The target is a single-stranded DNA-binding protein from Eubacteriales, one of a family that coats exposed DNA strands during replication and repair. Its site combines a stretch of β-sheet with neighbouring loops, and the binder is a helical miniprotein of 77 residues.

Target sequence: MNNITLIGRLINNPELNFIGESNNAVTSFTIAVSRNYKNKIGIVESDFIRIEFWGKRAEICAQYIQKGKLVAIEGSIRTDRYETSEGSYKYKTWVLGNEIKFLDHNKSSDKKYYESPQIFNESNESTSTNISDEELTF

Starting binder: QDEEDEHEDIFEYLFEEFMEAIEERKKKNGGEIDEEFLREILRAFEKNINNALDGDFNDETFKKFLKKFRKALKKKQ

The predicted pose of the binder on its target:
């Protein structure tokens, strides 16, 4: 069993490439995943996780995400070993993405307290007392 | 080449986070930052950047990043 789920924010724009004779699309980017504690100077430390998507998902990622976007990613951990020019081995670890959700929705900022129905109470609701999606953005 | 770009992006992210933390501390302390806090900030930044670059470590890039951060800290004093 190899499955991982992450929520994090892109630290760079996605990089789309096409690889091999079949011209397979691959998109890569890095997300910052917050740890759940503050260090002694008051900063929540982050883990930096490299993500890859392949095929049609790779192309969709390259179109729809950019630096600063908050995403949820489901995938698997991958590792590869390579030898340095000095003869030692290094390990590269990344997440092979399977699913992605874009958590920076327009609806989180699209609240209609005044323009919606003059006649009804709308189901649109302000979440002013909760941590809003805007506070999870940047 | 792409690892150097990722290292720059990680540095930029951490740099912004640490500068924001310094400004927040400054506001709480009436516009002043003591030297002990600055030393702790520098130590924490060195640790975070070193951990984030582990596995693709380049001494010259690491020293460059630290130099940039130290220079920015002096301007905040």
């Amino acid at each position: 069993m190899n499955n991982i789920t992450l929520i994090g924010r892109l630290i760079n724009n996605p990089e789309l490439n096409f690889i091999g004779e079949s011209n397979n699309a691959v998109t890569s980017f890095t997300i910052a995943v917050s740890r759940n504690y503050k260090n002694k100077i008051g900063i929540v430390e982050s883990d930096f996780i490299r993500i890859e998507f392949w095929g049609k998902r790779a192309e969709i990622c390259a179109q729809y995400i950019q630096k600063g976007k908050l995403v949820a990613i489901e995938g698997s951990i991958r590792t590869d070993r390579y030898e340095t020019s000095e003869g030692s081995y290094k390990y590269k670890t990344w997440v092979l993405g399977n699913e992605i959700k874009f958590l920076d929705h327009n609806k989180s900022s699209d609240k209609k307290y005044y323009e919606s129905p003059q006649i009804f109470n709308e189901s649109n609701e302000s979440t002013s007392t909760n941590i809003s999606d805007e506070e999870l953005t940047f | 080449q792409d690892e150097e770009d990722e290292h720059e992006d990680i540095f930029e992210y951490l740099f912004e986070e640490f500068m924001e933390a310094i400004e927040e501390r400054k506001k709480k302390n009436g516009g002043e930052i003591d030297e002990e806090f600055l030393r702790e900030i520098l130590r924490a930044f060195e640790k975070n950047i070193n951990n984030a670059l582990d596995g693709d470590f380049n001494d010259e890039t690491f020293k460059k990043f630290l130099k940039k951060f130290r220079k920015a800290l002096k301007k905040k004093q």

The binder's first helix lays I10, Y13 and L14 across a hydrophobic patch formed by target I11, A32 and F48. Farther along, it joins the second helix around a target loop carrying I41 and I43. Charged target residues, including E45, R50 and K67, border these surfaces. All structures here are predictions, and every effect on binding is computed from them rather than measured.

## Candidate 1: positions 41 and 44

I41→L + A44→E changes two second-helix residues that rest against target I41. The candidate ranks level with the starting design, which remains the baseline. Both new side chains keep that contact, although E44 lies near the like charge of target E45.

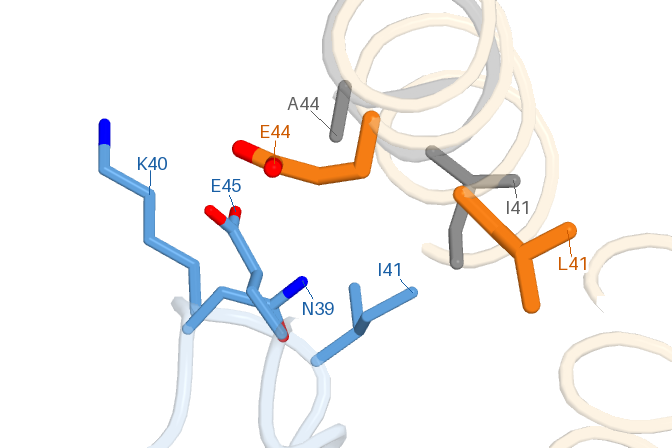
A44→E and I41→L, with old side chains in gray, new ones in orange, and target N39, K40, I41 and E45 in blue. Only one of the repeated predictions is pictured each time, with dashes for its possible hydrogen bonds; some don't hold up in repeat predictions, and the text doesn't count them.

## Candidate 2: along the first helix

In E6→D + E12→K + Y13→L + E17→R, the outgoing E6 bonds to target T30 and R50, E12 pairs with target K67, Y13 covers the hydrophobic patch, and E17 meets target I43. Computed binding goes down. D6 keeps its partners and R17 finds target S46, but the K67 salt bridge disappears and L13 reaches only F48 in the patch. Either loss could contribute.

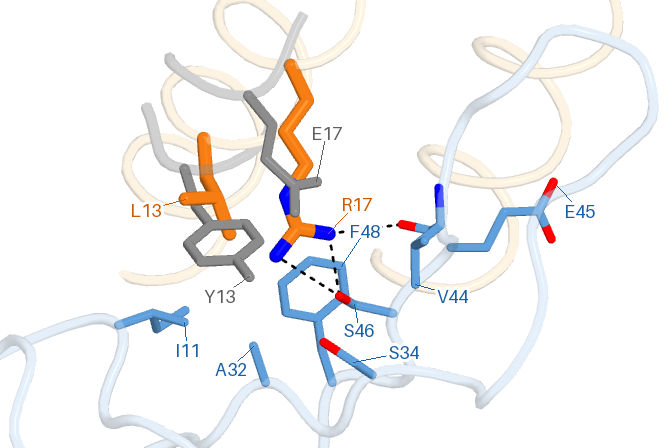
Y13→L and E17→R beside target I11, A32, S46 and F48.

## Candidate 3: the patch and a binder loop

D9→Q + I10→M + Y13→V + G55→Y replaces three residues that together touch target I11, N12, A32 and F48, plus a loop glycine grazing target K90. It ranks far worse. No reliable bound arrangement emerges, so disruption of the patch contacts is only a plausible guess.

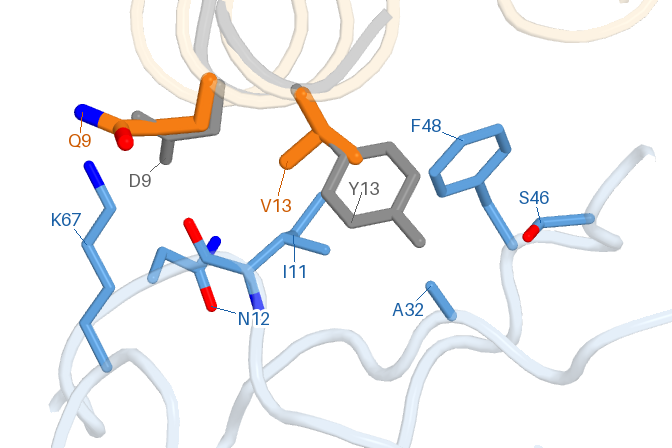
Y13→V and D9→Q, laid onto the earlier design's pose, near target I11, N12, A32 and F48.

## Candidate 4: positions 40 and 48

E40→F + N48→G alters the second helix, where E40 brushes target K40 and I41, and N48 hydrogen-bonds to target E45. The calculation strongly disfavors it. Again the binder cannot be placed with confidence. Glycine removes a contacting side chain and may weaken the helix, but its effect cannot be separated from that of F40.

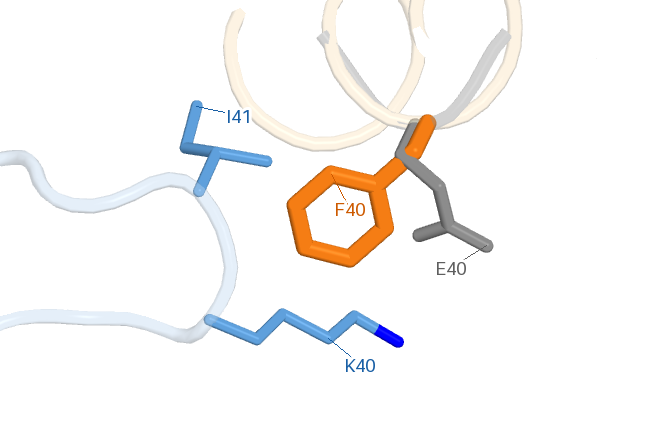
E40→F, superposed on the earlier design's pose, beside target K40 and I41.

## Candidate 5: positions 6 and 40

E6→K + E40→I reverses the charge that pairs with target R50 and replaces a glutamate at the fringe of the target loop. This scores below the baseline. K6 now sits near R50, suggesting repulsion, and binder N48 loses its hydrogen bond to target E45 as the pose moves. I40 only skims target I41.

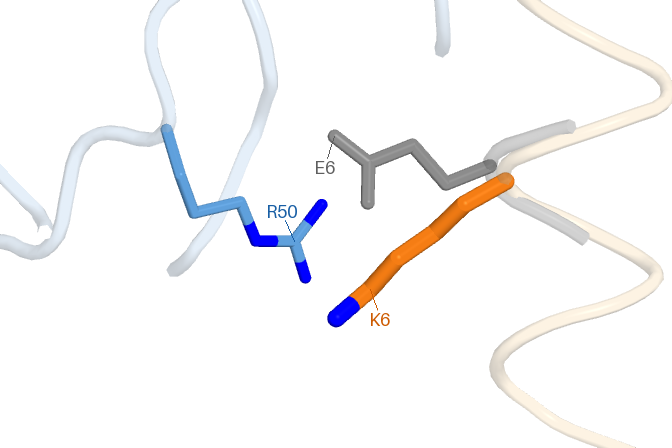
E6→K near target R50, with the old binder laid onto the new pose.

## Candidate 6: both interface helices

E6→Y + A21→F + R43→E + N51→R changes the partner of target T30 and R50, a small residue against target I43, and two residues without lasting contacts. It comes out ahead in the prediction, and all four substitutions enter the baseline.

Y6 lies against target T30 and R50, while binder E3 takes over the salt bridge. F21 spans target I41, G42 and I43. R51 pairs with target E45, though close to the positive R35, and E43 stays out of the interface. Broader aromatic coverage and the new charge pairs probably outweigh the loss of binder I41's packing and N48's hydrogen bond, but no single substitution can claim the gain.

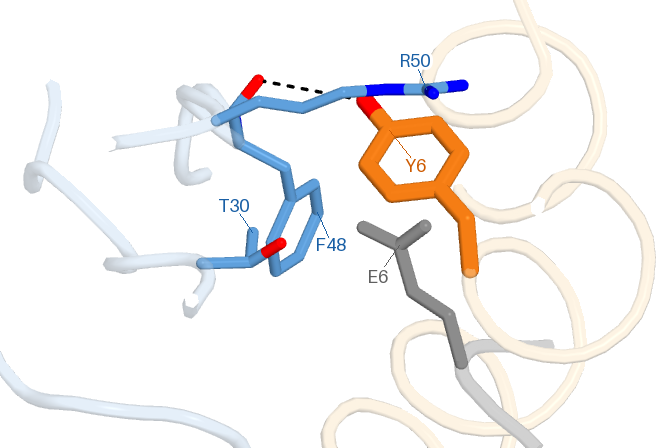
E6→Y with target T30, F48 and R50.

## Candidate 7: positions 6, 14, 17 and 25

Y6→H + L14→M + E17→M + R25→L replaces the new tyrosine, the contacts with target F48 and I43, and an arginine bonded to the backbone of target I41. Computed binding drops sharply. H6 and M14 retain their partners, but M17 moves to target P117 and L25 has no stable contact. A looser hold on the target loop may be responsible.

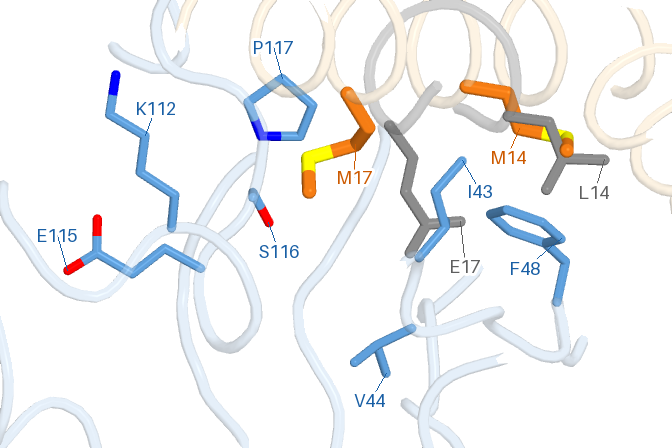
E17→M and L14→M among target I43, V44, F48 and P117.

## Candidate 8: positions 6, 20, 41 and 44

Before Y6→F + E20→P + I41→V + A44→R, Y6 touches target T30 and R50, E20 has no regular partner, and the other two lie by target I41. The result falls far behind in the prediction. The contacts explain little: binder E17 leaves target I43, but F6 keeps its neighbours and R44 gains a salt bridge to target E45. Proline within the first helix is a reasonable suspect, since it interrupts backbone hydrogen bonding.

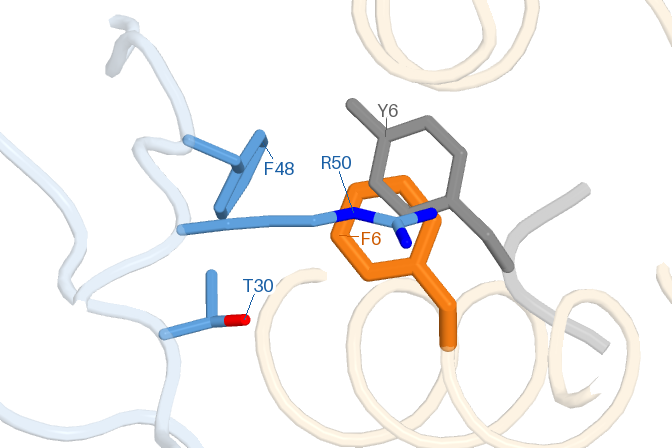
Y6→F beside target T30, F48 and R50.

## Candidate 9: positions 3 and 13

E3→Y + Y13→V exchanges the acid paired with target R50 and the ring covering the patch. It scores far below the baseline. Y3 merely grazes target Y82, V13 cannot reach target A32, and binder Y6 and E17 slip off target R50 and I43, respectively. The missing salt bridge and reduced coverage could both matter.

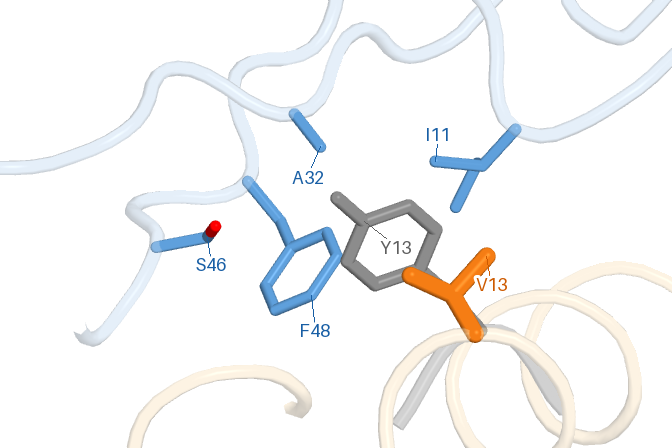
Y13→V with target I11, A32, S46 and F48.

## Candidate 10: positions 6, 14, 18 and 20

Y6→H + L14→F + F18→H + E20→T involves Y6 on target T30 and R50, L14 on target F48, F18 on target I41 and I43, and the unengaged E20. The candidate is heavily disfavored by the calculation. H6 keeps its partners, but F14 leaves F48, and H18 gives up I41 while bonding to the backbone of target V44. New polar contacts apparently fail to repay the disturbed hydrophobic fit.

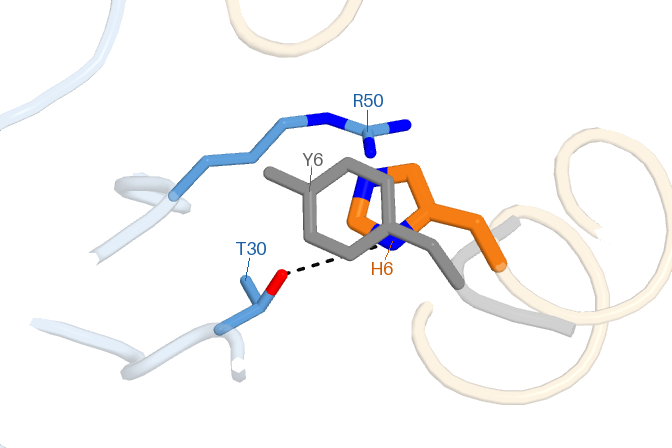
Y6→H near target T30 and R50, with the old binder superposed on the new pose.

## Candidate 11: positions 40 and 51

E40→L + R51→Y changes a marginal neighbour of target I41 and the arginine paired with target E45. It ranks worse. L40 remains marginal, while Y51 leans on target R35 and hydrogen-bonds to it. That seems a poor trade for the salt bridge, although binder E17 also loses target I43.

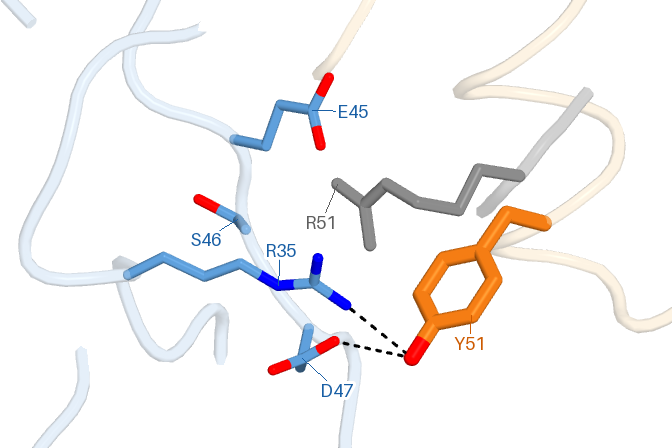
R51→Y beside target R35, E45, S46 and D47.

## Candidate 12: the middle of the first helix

In Y13→F + E16→D + E17→T + E20→Q, the tyrosine covers the patch, E16 brushes target K67, E17 meets target I43, and E20 is free. Computed binding is essentially unchanged, and the baseline stays. F13 still reaches target I11, A32 and F48, suggesting that the ring matters more than its hydroxyl. Contacts at binder positions 16 and 17 fade without an evident net cost.

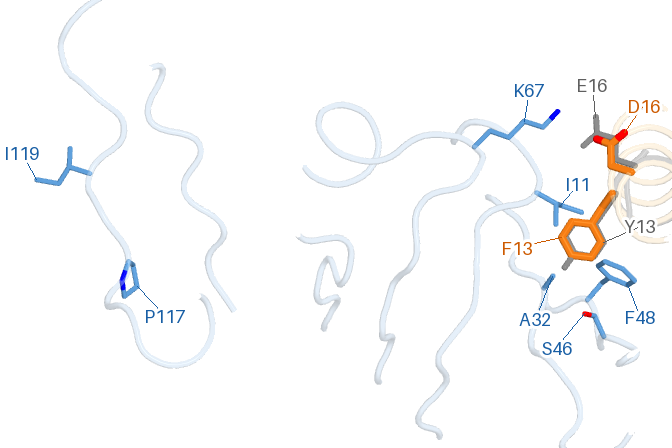
Y13→F and E16→D with target I11, A32, F48 and K67.

## Candidate 13: positions 9 and 14

D9→N + L14→F alters an aspartate that touches target I11 and hydrogen-bonds to N12, and the leucine on target F48. This ranks far below the baseline. N9 loses the hydrogen bond, and although F14 touches F48, binder E17 and F18 both come off target I43. The larger ring may push the helix out of position.

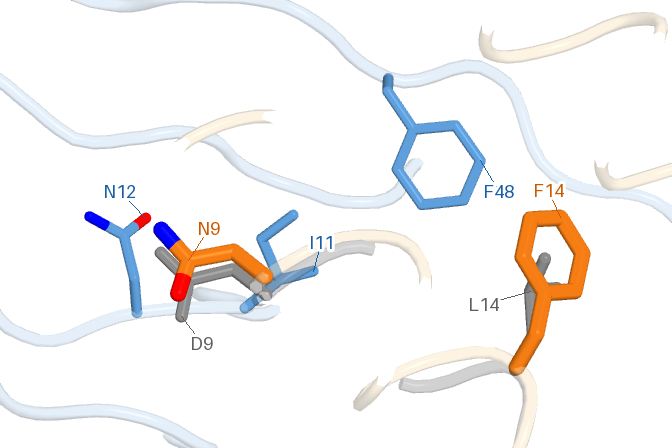
D9→N and L14→F near target I11, N12 and F48, with the old binder laid onto the new pose.

## Candidate 14: positions 9, 18, 19 and 70

D9→A + F18→Y + M19→V + R70→K changes the same aspartate, the ring against target I41 and I43, and two residues outside the interface. The prediction is roughly a tie, so nothing carries forward. A9 and Y18 keep the packing of their predecessors, which suggests that the hydrogen bond to target N12 is dispensable.

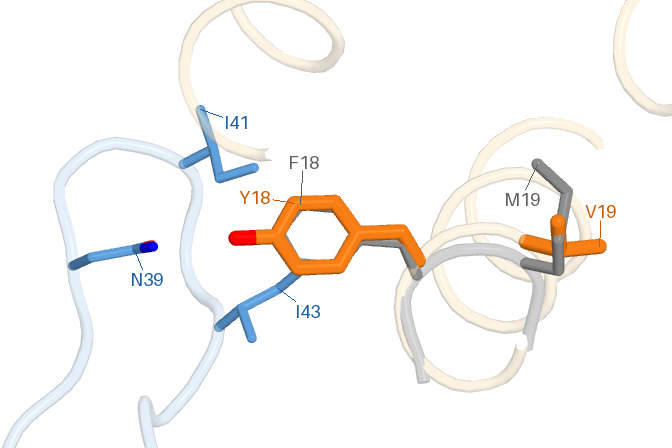
F18→Y and M19→V with target N39, I41 and I43.

## Candidate 15: positions 14 and 51

L14→N + R51→H replaces partners of target F48 and E45. Computed binding goes down steeply. N14 scarcely reaches F48, and H51 hydrogen-bonds to target R35 but forms no salt bridge. Weakening both contacts together probably accounts for the decline.

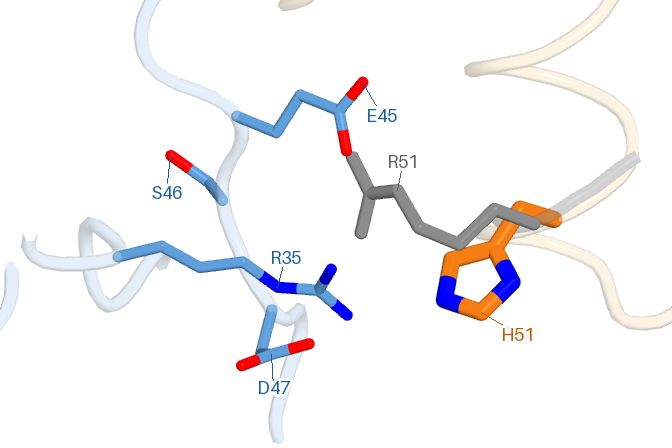
R51→H among target R35, E45, S46 and D47.

## Candidate 16: positions 14 and 56

L14→E + D56→N changes the leucine on target F48 and a loop aspartate paired with target K90. It scores about even with the baseline, which is retained. The K90 salt bridge goes, but E14 still lies against F48. Its methylene groups may stand in for leucine in a way the shorter asparagine cannot.

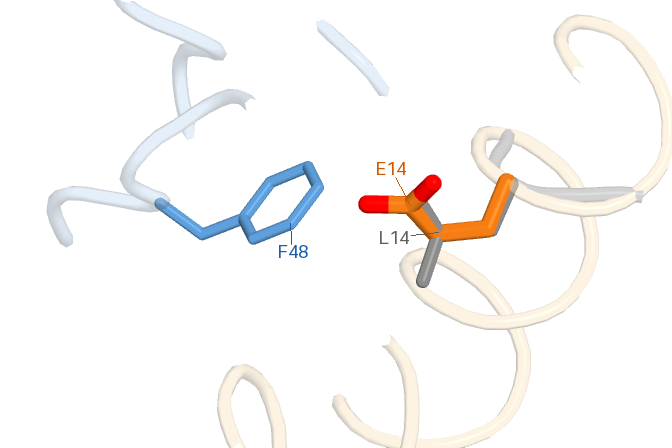
L14→E beside target F48, with the old binder superposed on the new pose.

## Candidate 17: positions 9 and 18

D9→H + F18→Y revisits the aspartate on target I11 and N12 and the ring on target I41 and I43. The calculation favors this pair, and it becomes the baseline. Both residues keep those neighbours, though H9 lacks the bond to N12, and Y18 adds a hydrogen bond to target N39. That bond may help, but Y18 also appears in candidate 14 without the bond or a gain, so the credit belongs to the pair.

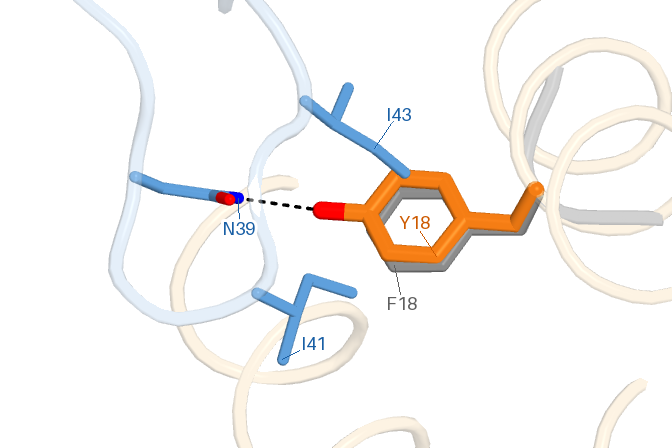
F18→Y near target N39, I41 and I43, with the old binder laid onto the new pose.

## Candidate 18: positions 3 and 10

E3→Y + I10→F replaces the acid paired with target R50 and an isoleucine against target F48. It comes out far behind in the prediction, with no trustworthy placement of the binder. Loss of the charge pair and crowding at F48 are both possible causes.

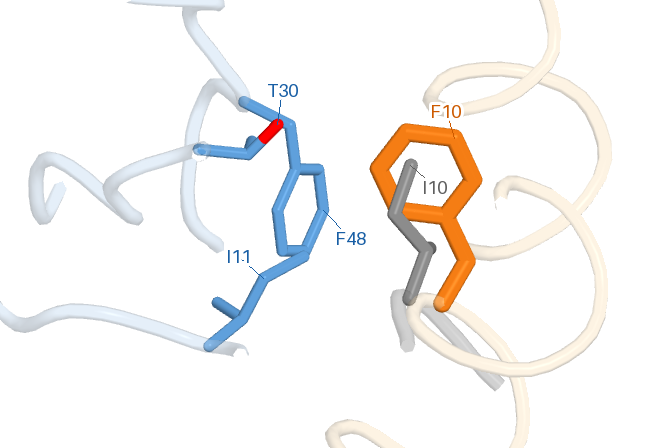
I10→F with target I11, T30 and F48.

## What the predictions favor

Candidate 17 is the best design overall. It carries E6→Y + D9→H + F18→Y + A21→F + R43→E + N51→R, ranks far better than the start, and has a confidently predicted interface.

Final binder: QDEEDYHEHIFEYLFEEYMEFIEERKKKNGGEIDEEFLREILEAFEKNINRALDGDFNDETFKKFLKKFRKALKKKQ

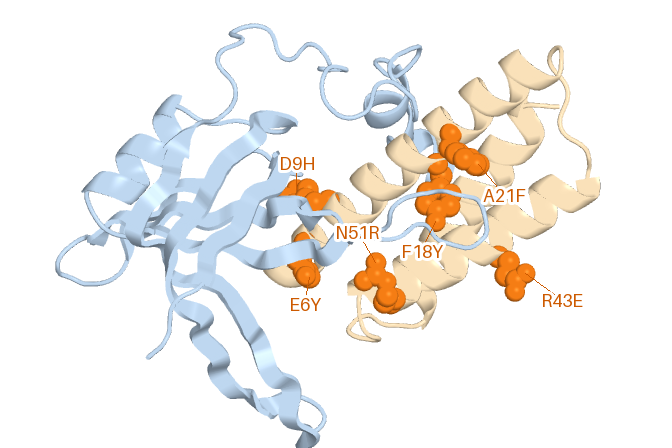
The whole final complex, with the target pale blue, the binder pale orange, and side chains that differ from the start as orange spheres.

The predictions favor a helix that covers both hydrophobic surfaces. At the target's I11, A32 and F48 patch, this means tyrosine or phenylalanine at binder position 13, supported by I10, L14 and A52, with glutamate also tolerated at 14. At the target's I41 and I43 loop, the best design uses the aromatic Y18 and F21, with a tyrosine hydroxyl reaching target N39.

Around these, the favored arrangement puts binder E3 and Y6 at target R50, H9 at target I11 and N12, and R51 at the acidic target E45 and D47. Binder positions 16, 41, 44 and 56 appear more forgiving.

The calculation disfavors candidates with smaller aliphatic residues at binder position 13, phenylalanine at 10 or 14, lysine at 6, replacements for E3 or R51, or proline or glycine within the interface helices. Because every substitution comes in combination with others, these preferences remain inferences about predicted binding.